Side-chain substitutions in an antibody Fv designed against a MoaD/ThiS family protein

The surface covered by the starting antibody fragment lay on a MoaD/ThiS family protein from Sphingomonadales. It comprised an alanine-rich helical face, a neighbouring hydrophobic stretch of strand, and loops bearing arginine, aspartate and tryptophan. All structures and changes in binding described here were computed, and none was measured in the laboratory.

The target sequence was: MTDGKEARLQIELCGRLADPCGRVVEIAVPDAGLSVTAMLAALEQTHPALRQPLARGRIRACINEVVAPRDAWVAPGDLVALFPPVSGG

The starting heavy and light chain sequences were: VH: QVQLVQSGAEVKKPGASVKVSCKASGYIFTDSIMHWVRQAPGQGLEWVGWILIDFPLTFYAQKFRGRVTMTRDTSISTAYMELSRLRSDDTAVYYCARSPIEPRRLFLFMDPWGRGTLVTVSS VL: QAVLTQPPSVSGAPGQRVTISCTGSSSNFDDETSVHWYQQLPGTAPKLLIYENNKRPSGVPDRFSGSKSGTSASLAITGLQAEDEADYYCQSLGSVLNEFVFGGGTQLTVL

Backbone model:
Amino acid sequence: MTDGKEARLQIELCGRLADPCGRVVEIAVPDAGLSVTAMLAALEQTHPALRQPLARGRIRACINEVVAPRDAWVAPGDLVALFPPVSGG
Amino acid sequence: QVQLVQSGAEVKKPGASVKVSCKASGYIFTDSIMHWVRQAPGQGLEWVGWILIDFPLTFYAQKFRGRVTMTRDTSISTAYMELSRLRSDDTAVYYCARSPIEPRRLFLFMDPWGRGTLVTVSS
Amino acid sequence: QAVLTQPPSVSGAPGQRVTISCTGSSSNFDDETSVHWYQQLPGTAPKLLIYENNKRPSGVPDRFSGSKSGTSASLAITGLQAEDEADYYCQSLGSVLNEFVFGGGTQLTVL
């Protein structure tokens, strides 16, 4: 059972990441937020069809339109988008 | 002083389960992730998974999915790792190790580590 | 599974400088990936030595230093001492599998 307050976080899935579950999904997160690393784990737990797409690709996260590293923080209400890698370069 | 104190050594037969505990002190237990890392005799470190203490979220290395369960009891500041269907190549020292969480940041290093719990699986 | 490659062993005489490399592939080790280093003395648990590529926790002497460039990271030890004889591990977060990954470890021998 959850011990703390929880909130909902909406995540936009871009490109082929949208194929299994659609363009926008929602997950439960701590009210105070969590890191990108933990957000990806929560996304996989809530939406198992995304496990293989997330595990196979080098996924980039954008938080409020800024590319974010895996240790960056995400709060409920942030604009979150996940992208598959850009080819080339 | 930040400390992680682990339960004592275990000897198990193949097919059994083991549950190792890790009691934390000297910091805010809920402001952390607890990792479990194992080391077979003469071998390197192998990451097993983590548990986010203040939210019901775990993440396990693919190799251990289906056999490992990580839990915690915040009332006694203790984390647990249970590994089931043991086999001889699960013989290892199992460490707990903390990654701290500060406001708006999870650190991705592990500090401190417990002293380890030897689990021996004998056929 | 992602792997960080370290030399299996290095050696040096007291007072000398040694370096230990840690190399990943571009698919699991990039510019945004931080590397952390641990020292494991014989019969003991690992201890954090360097974090976030080049930072030293309190209590770690400044003769230990770290760096990272591209897909390669390095731990340097200057003024080598007998008590530095240990196993050293690099660690990172794999960029593909979202899993924590250790290098294979390097045994440092002080001659």
């Amino acid at each position: 059972m959850t011990d703390g307050k929880e909130a909902r976080l909406q995540i936009e899935l871009c490109g082929r990441l949208a194929d299994p579950c659609g363009r926008v999904v929602e997950i439960a997160v701590p009210d105070a937020g969590l890191s990108v690393t933990a957000m990806l784990a929560a996304l996989e737990q809530t939406h198992p069809a995304l496990r293989q797409p997330l595990a196979r690709g080098r996924i980039r996260a954008c938080i409020n339109e800024v590319v974010a590293p895996r240790d960056a923080w995400v709060a409920p209400g942030d604009l979150v988008a996940l992208f598959p890698p850009v080819s080339g370069g | 002083q930040v400390q992680l104190v682990q339960s004592g050594a275990e000897v198990k037969k193949p097919g059994a389960s083991v549950k190792v505990s890790c009691k934390a002190s000297g910091y805010i237990f809920t402001d952390s992730i607890m990792h479990w890392v194992r080391q077979a005799p003469g071998q390197g470190l192998e990451w097993v998974g983590w548990i986010l203490i203040d939210f019901p979220l775990t993440f396990y290395a693919q190799k251990f999915r289906g056999r490992v369960t990580m839990t915690r009891d915040t009332s006694i500041s203790t984390a647990y790792m249970e590994l089931s269907r043991l086999r001889s190549d699960d013989t290892a020292v199992y460490y707990c190790a903390r990654s701290p969480i500060e406001p708006r940041r999870l650190f991705l290093f592990m500090d401190p580590w417990g002293r380890g719990t030897l689990v021996t699986v004998s056929s | 599974q992602a792997v960080l490659t370290q030399p299996p062993s290095v050696s040096g005489a007291p007072g000398q400088r040694v370096t230990i490399s840690c190399t990943g592939s571009s698919s699991n080790f990039d510019d945004e990936t931080s590397v952390h280093w641990y020292q494991q003395l014989p019969g003991t648990a690992p201890k954090l030595l360097i974090y976030e590529n080049n930072k030293r926790p309190s209590g770690v002497p400044d003769r230990f230093s770290g760096s990272k460039s591209g897909t390669s990271a390095s731990l340097a030890i200057t003024g080598l001492q007998a008590e530095d004889e240990a196993d050293y591990y690099c660690q990172s977060l794999g960029s593909v599998l979202n899993e924590f990954v250790f290098g294979g470890g390097t045994q440092l021998t002080v001659l």

Residues were numbered sequentially along each chain, without an antibody numbering scheme. Binder residues are marked heavy or light, and all others belong to the target. Each mutant was made from, and compared with, the best design so far, termed the parent sequence.

1. The first mutant carried tyrosine in place of heavy Phe55, a CDR-H2 residue that rested on target Ala28, Val29 and Pro30. The substitution left a much weaker predicted binder and was discarded. No reliable binding pose emerged, possibly because the added hydroxyl was poorly accommodated against this nonpolar strand.

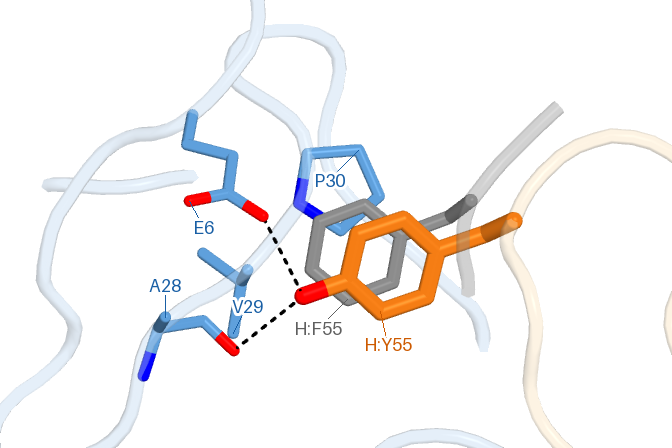
Tyrosine (orange) in place of heavy Phe55 (gray), with target Glu6, Ala28, Val29 and Pro30 (blue). Only one of the repeated predictions is pictured each time, with dashes for its possible hydrogen bonds; a bond that most other predictions lack is treated as absent in the text.

2. Threonine was introduced in place of heavy Ile28, in CDR-H1, which had no persistent contact with the target. Predicted binding improved over the parent sequence, and the substitution was kept. The threonine also stayed clear of the target, although heavy Leu57 gained contact with target Gln45, so any benefit was probably indirect.

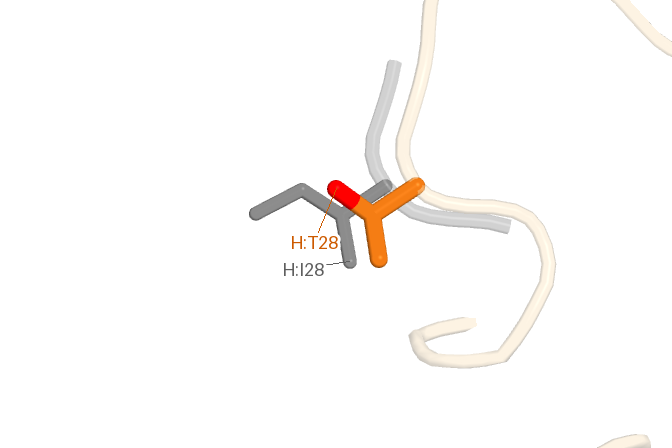
Threonine in place of heavy Ile28, with no target residue near enough to be shown.

3. Aspartate was placed in CDR-L1 in place of light Ser27, which lay against target Arg58. This mutant was expected to attach far less firmly and was dropped. The aspartate formed a backbone hydrogen bond with Arg58 but no salt bridge, while light Asp30 and Leu97 gained packing. However, heavy Trp50 left target Ala38, and the hydrogen bonds from light Ser95 to target Arg70 and from light Asn98 to target Thr37 disappeared. These losses may have outweighed the gains.

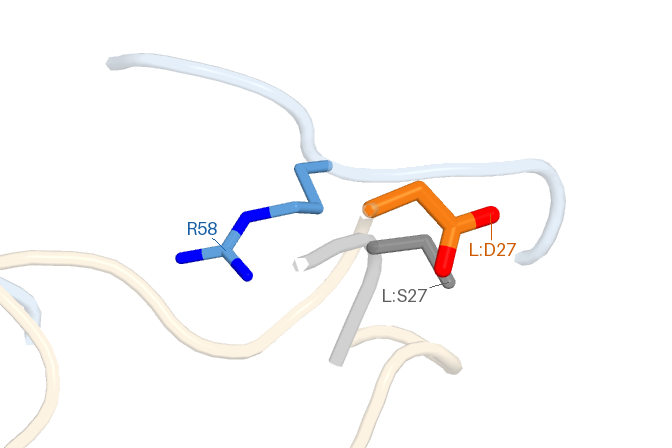
Aspartate in place of light Ser27, beside target Arg58.

4. Glycine in place of heavy Ile101 (CDR-H3) was combined with phenylalanine in place of light Leu97 (CDR-L3). The original residues touched target Trp73 and Ala55, respectively. Modelled affinity decreased, and neither substitution was retained. The phenylalanine reached target Leu40, Leu54 and Ala55, but the glycine gave up Trp73, and the contacts lost in mutant 3 were lost again. Either the missing hydrophobic side chain or crowding by the larger ring could have been responsible.

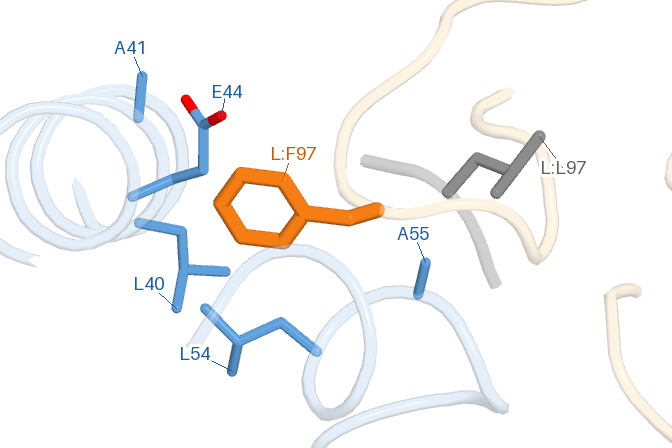
Phenylalanine in place of light Leu97, with target Leu40, Ala41, Glu44, Leu54 and Ala55.

5. Aspartate was tested in place of light Gly94, a CDR-L3 residue that only grazed target Arg70. The computed comparison with the parent sequence was favorable for binding, and the aspartate was carried forward. It made no lasting contact itself, but light Asp30 gained packing against target Arg58. The aspartate may have stiffened the loop or complemented the nearby positive charge.

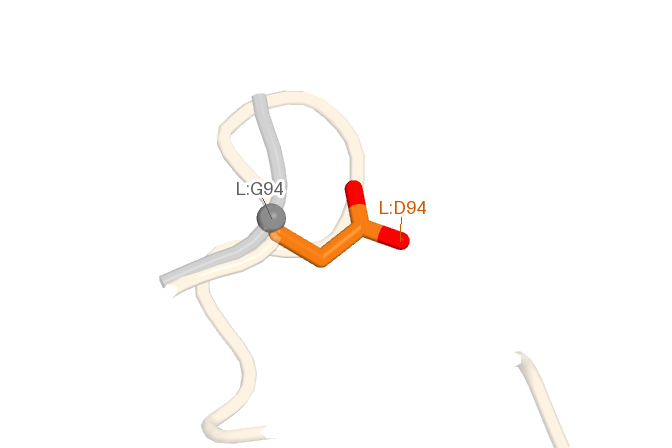
Aspartate in place of light Gly94, with no target residue within drawing distance.

6. Tyrosines were introduced in place of both heavy Phe55, on the target's Ala28 to Pro30 strand, and light Asn98, a CDR-L3 residue that touched target Leu40 and hydrogen-bonded to Arg70 and the Thr37 backbone. The mutant was predicted to bind much more loosely and was set aside. It could not be placed on the target with confidence. Since the heavy chain substitution had behaved this way alone, the effect of the light chain tyrosine remained unresolved.

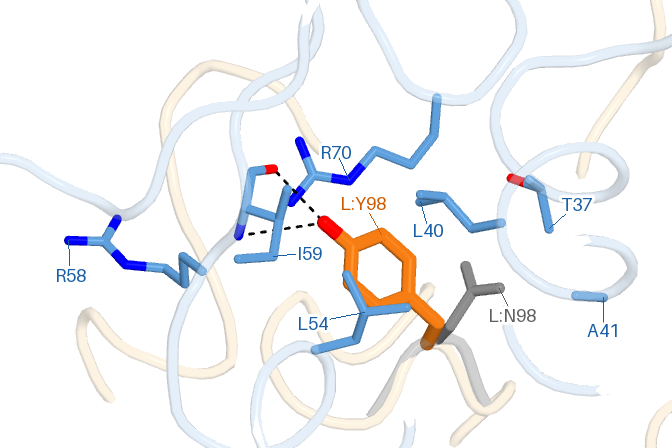
Tyrosine in place of light Asn98, among target residues including Thr37, Leu40 and Arg70.

7. This mutant had threonine in place of light Ser34 and phenylalanine in place of light Val35, CDR-L1 residues that did not consistently touch the target. Together they left a far weaker binder in the prediction, and the parent sequence stood. The pose shifted, the threonine brushed target Gln52, and heavy Leu57 lost target Ala41. The phenylalanine found no stable partner on the target, and its bulk may have distorted the light chain.

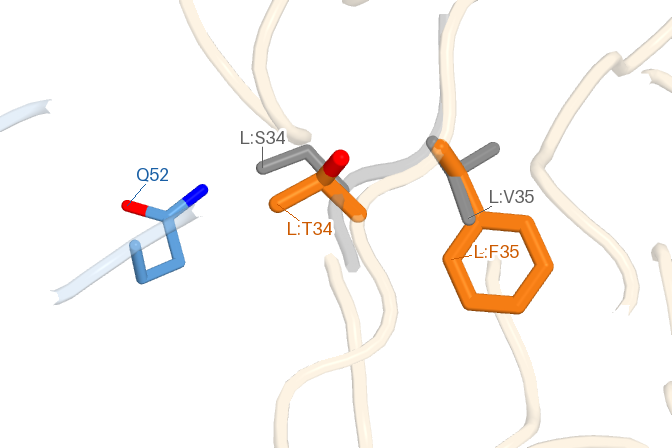
Threonine and phenylalanine in place of light Ser34 and Val35, near target Gln52, with the previous binder superimposed on the new pose.

8. Leucine in place of heavy Ile33 (CDR-H1) was paired with asparagine in place of heavy Asp54 (CDR-H2). The isoleucine had no regular target contact, and the aspartate only skimmed target Met1. Computed binding improved, and both substitutions entered the parent sequence. The leucine remained off the target and the asparagine lightly touched Gly4, so the contacts did not explain the gain.

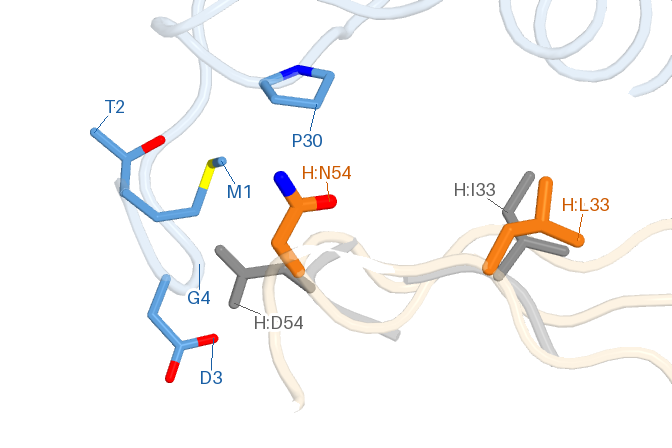
Leucine and asparagine in place of heavy Ile33 and Asp54, with target Met1 to Gly4 and Pro30.

9. Serine in place of heavy Asn54, which grazed target Gly4, accompanied threonine in place of light Ser95 (CDR-L3), which lay against target Arg58 and made a backbone hydrogen bond to Arg70. Carrying both, the binder was expected to attach far less firmly, and it was rejected. The new serine had no sustained contact, whereas the threonine kept the hydrogen bond and packed against Arg70. Salt bridges also appeared from light Asp31 to target Arg60 and from light Glu32 to Arg60 and Arg70. These contacts offered no clear reason for so large a decline.

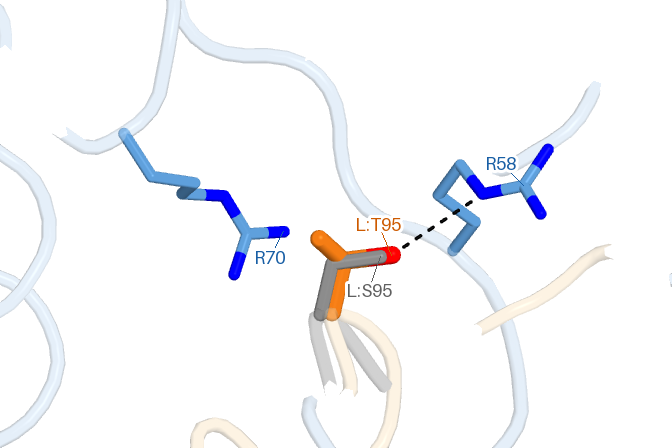
Threonine in place of light Ser95, with target Arg58 and Arg70.

10. Threonine was again put in place of light Ser95, at target Arg58 and Arg70, now with lysine in place of heavy Pro103, a CDR-H3 residue without stable target contact. Predicted affinity increased, and both were adopted. The threonine packed against both arginines and preserved the backbone hydrogen bond. The lysine stayed off the target, but heavy Arg105 gained packing against target Asp71. The contrast with mutant 9 suggested that serine at heavy position 54 had been harmful, that the lysine helped, or both, although no substitution was isolated.

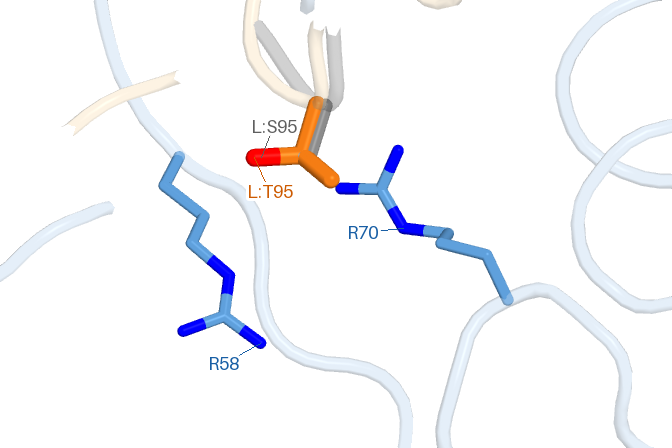
Target Arg58 and Arg70 beside threonine in place of light Ser95.

11. Phenylalanine in place of heavy Arg104 (CDR-H3), which leaned on target Trp73, was combined with glutamine in place of light Val96 (CDR-L3), which covered target Ala55, Gly57 and Arg58. The computed effect on binding was unfavorable, and neither was kept. The phenylalanine still met Trp73, and light Asn98 gained a hydrogen bond to target Arg70. The glutamine touched only Ala55, hydrogen-bonding to its backbone, and light Thr95 lost Arg58. Reduced packing around that arginine was one plausible cause.

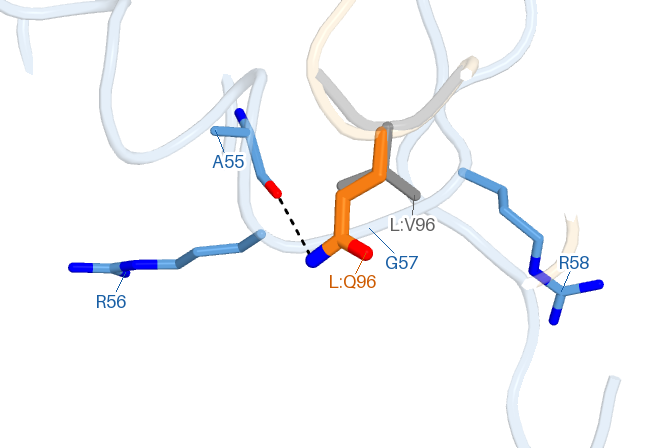
Glutamine in place of light Val96, with target Ala55, Arg56, Gly57 and Arg58.

12. Isoleucine in place of heavy Leu33 and aspartate in place of heavy Asn54 reversed mutant 8, at positions that by then had no persistent target contact. Binding was predicted to be about on par with the parent sequence, which was retained. Neither restored residue engaged the target, and the earlier advantage of the leucine and asparagine apparently depended on the surrounding sequence.

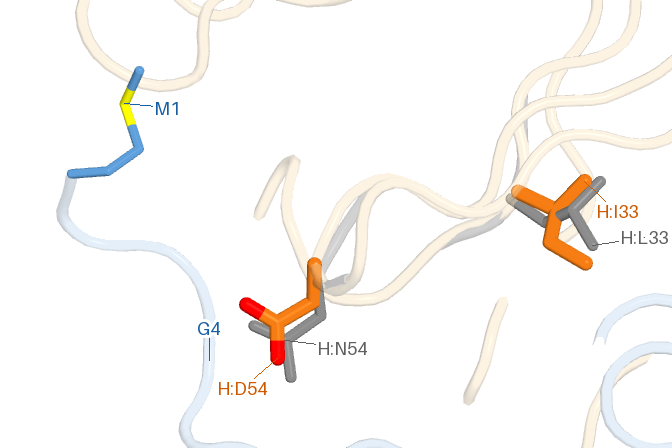
Isoleucine and aspartate in place of heavy Leu33 and Asn54, with target Met1 and Gly4.

13. Lysine was tested in place of heavy Phe59, a CDR-H2 residue lying on target Ala41 and Glu44. It left a roughly equally good predicted binder and was not adopted. The lysine kept Ala41 and formed a salt bridge with Glu44. Heavy Leu57 gained contact with target Ala41 and light Asn98 a hydrogen bond to Thr37, while heavy Thr58 lost its backbone hydrogen bond to Gln45. Gains and losses appeared to cancel.

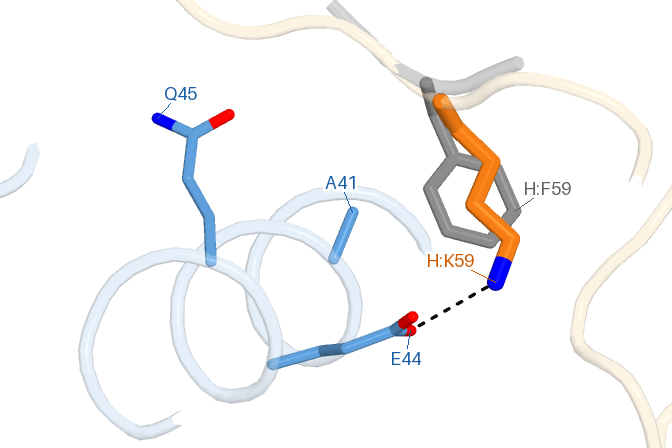
Lysine in place of heavy Phe59, with target Ala41, Glu44 and Gln45.

14. Tyrosine in place of heavy Leu57 (CDR-H2), which sat on target Ala38 and Ala42, was joined by tryptophan in place of light Thr95, which contacted target Arg58 and Arg70. Modelled binding deteriorated sharply, and the mutant was discarded. The tyrosine left Ala38, touched Ala28, Ala42 and Gln45, and hydrogen-bonded to the Ala28 backbone. The tryptophan kept both arginines but lost the backbone hydrogen bond to Arg70. The heavy chain gained contacts with target Thr2 and Asp3 while losing others with Glu44 and Asp71, suggesting that one or both large rings had disturbed the wider fit.

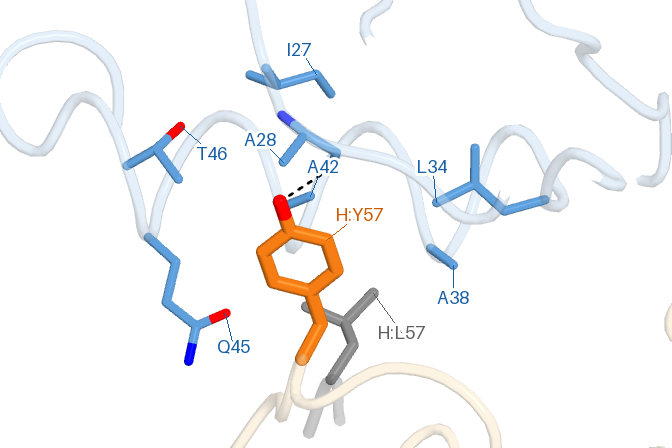
Tyrosine in place of heavy Leu57, among target residues including Ala28, Ala38, Ala42 and Gln45.

15. CDR-H3 received lysine in place of heavy Arg104, which rested on target Trp73, and serine in place of heavy Arg105, which packed against target Asp71 and formed a salt bridge with it. This mutant was expected to hold the target much less firmly and was not kept. The lysine maintained the Trp73 contact, but the serine scarcely reached Asp71 or Trp73. Heavy Leu106 and Thr58 lost their backbone hydrogen bonds to target Asp71 and Gln45, and heavy Phe59 left Glu44. Loss of the charge pair at Asp71 was the likeliest cause, despite a new salt bridge between light Glu32 and target Arg70.

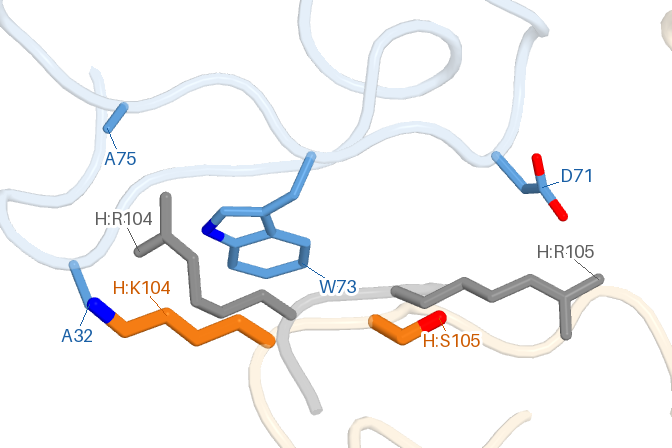
Lysine and serine in place of heavy Arg104 and Arg105, with target Ala32, Asp71, Trp73 and Ala75.

The best design overall was mutant 10, which had a confidently modelled interface and was predicted to bind far better than the starting design. Its accumulated substitutions gave it heavy Thr28, Leu33, Asn54 and Lys103, and light Asp94 and Thr95.

Its sequences were: VH: QVQLVQSGAEVKKPGASVKVSCKASGYTFTDSLMHWVRQAPGQGLEWVGWILINFPLTFYAQKFRGRVTMTRDTSISTAYMELSRLRSDDTAVYYCARSPIEKRRLFLFMDPWGRGTLVTVSS VL: QAVLTQPPSVSGAPGQRVTISCTGSSSNFDDETSVHWYQQLPGTAPKLLIYENNKRPSGVPDRFSGSKSGTSASLAITGLQAEDEADYYCQSLDTVLNEFVFGGGTQLTVL

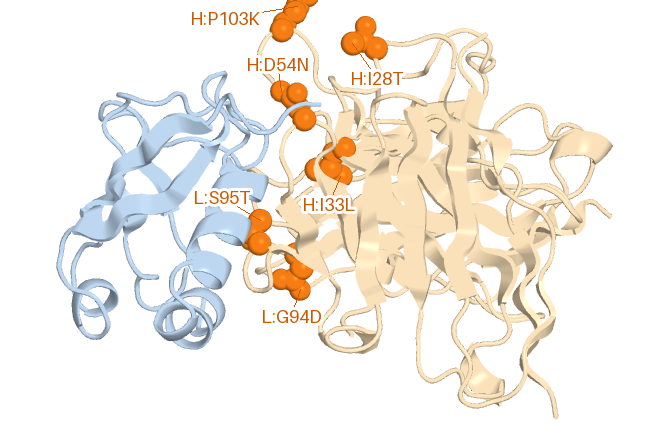
The final complex, with the target in pale blue, the binder in pale orange and the side chains that differ from the start as orange spheres.

Taken together, the predictions favored hydrophobic side chains on the target's strand and helical face: heavy Phe55 on Ala28 to Pro30, and heavy Trp50 and Leu57 across Ala38, Ala41 and Ala42. Heavy position 59 accepted phenylalanine or lysine beside target Glu44, which also paired with heavy Arg65. In CDR-H3, the favored arrangement placed heavy Ile101 and Arg104 against target Trp73, with the positive charge of heavy Arg105 and the backbone of heavy Leu106 at Asp71. CDR-L3 was best served by compact residues: light Thr95 and Val96 against target Arg58, the former also bonded to Arg70, and light Asn98 bonded to the Thr37 backbone. Light Asp30 supplied a countercharge to Arg58.

The predictions disfavored tyrosine at heavy position 55 and aspartate at light position 27. On the less direct evidence of paired substitutions, they also argued against shortening heavy Ile101 or Arg105 and against adding large rings at heavy position 57 or in CDR-L3. They favored preserving the central contacts while varying the loop positions around them, since light Thr95 was the only retained substitution in steady contact with the target.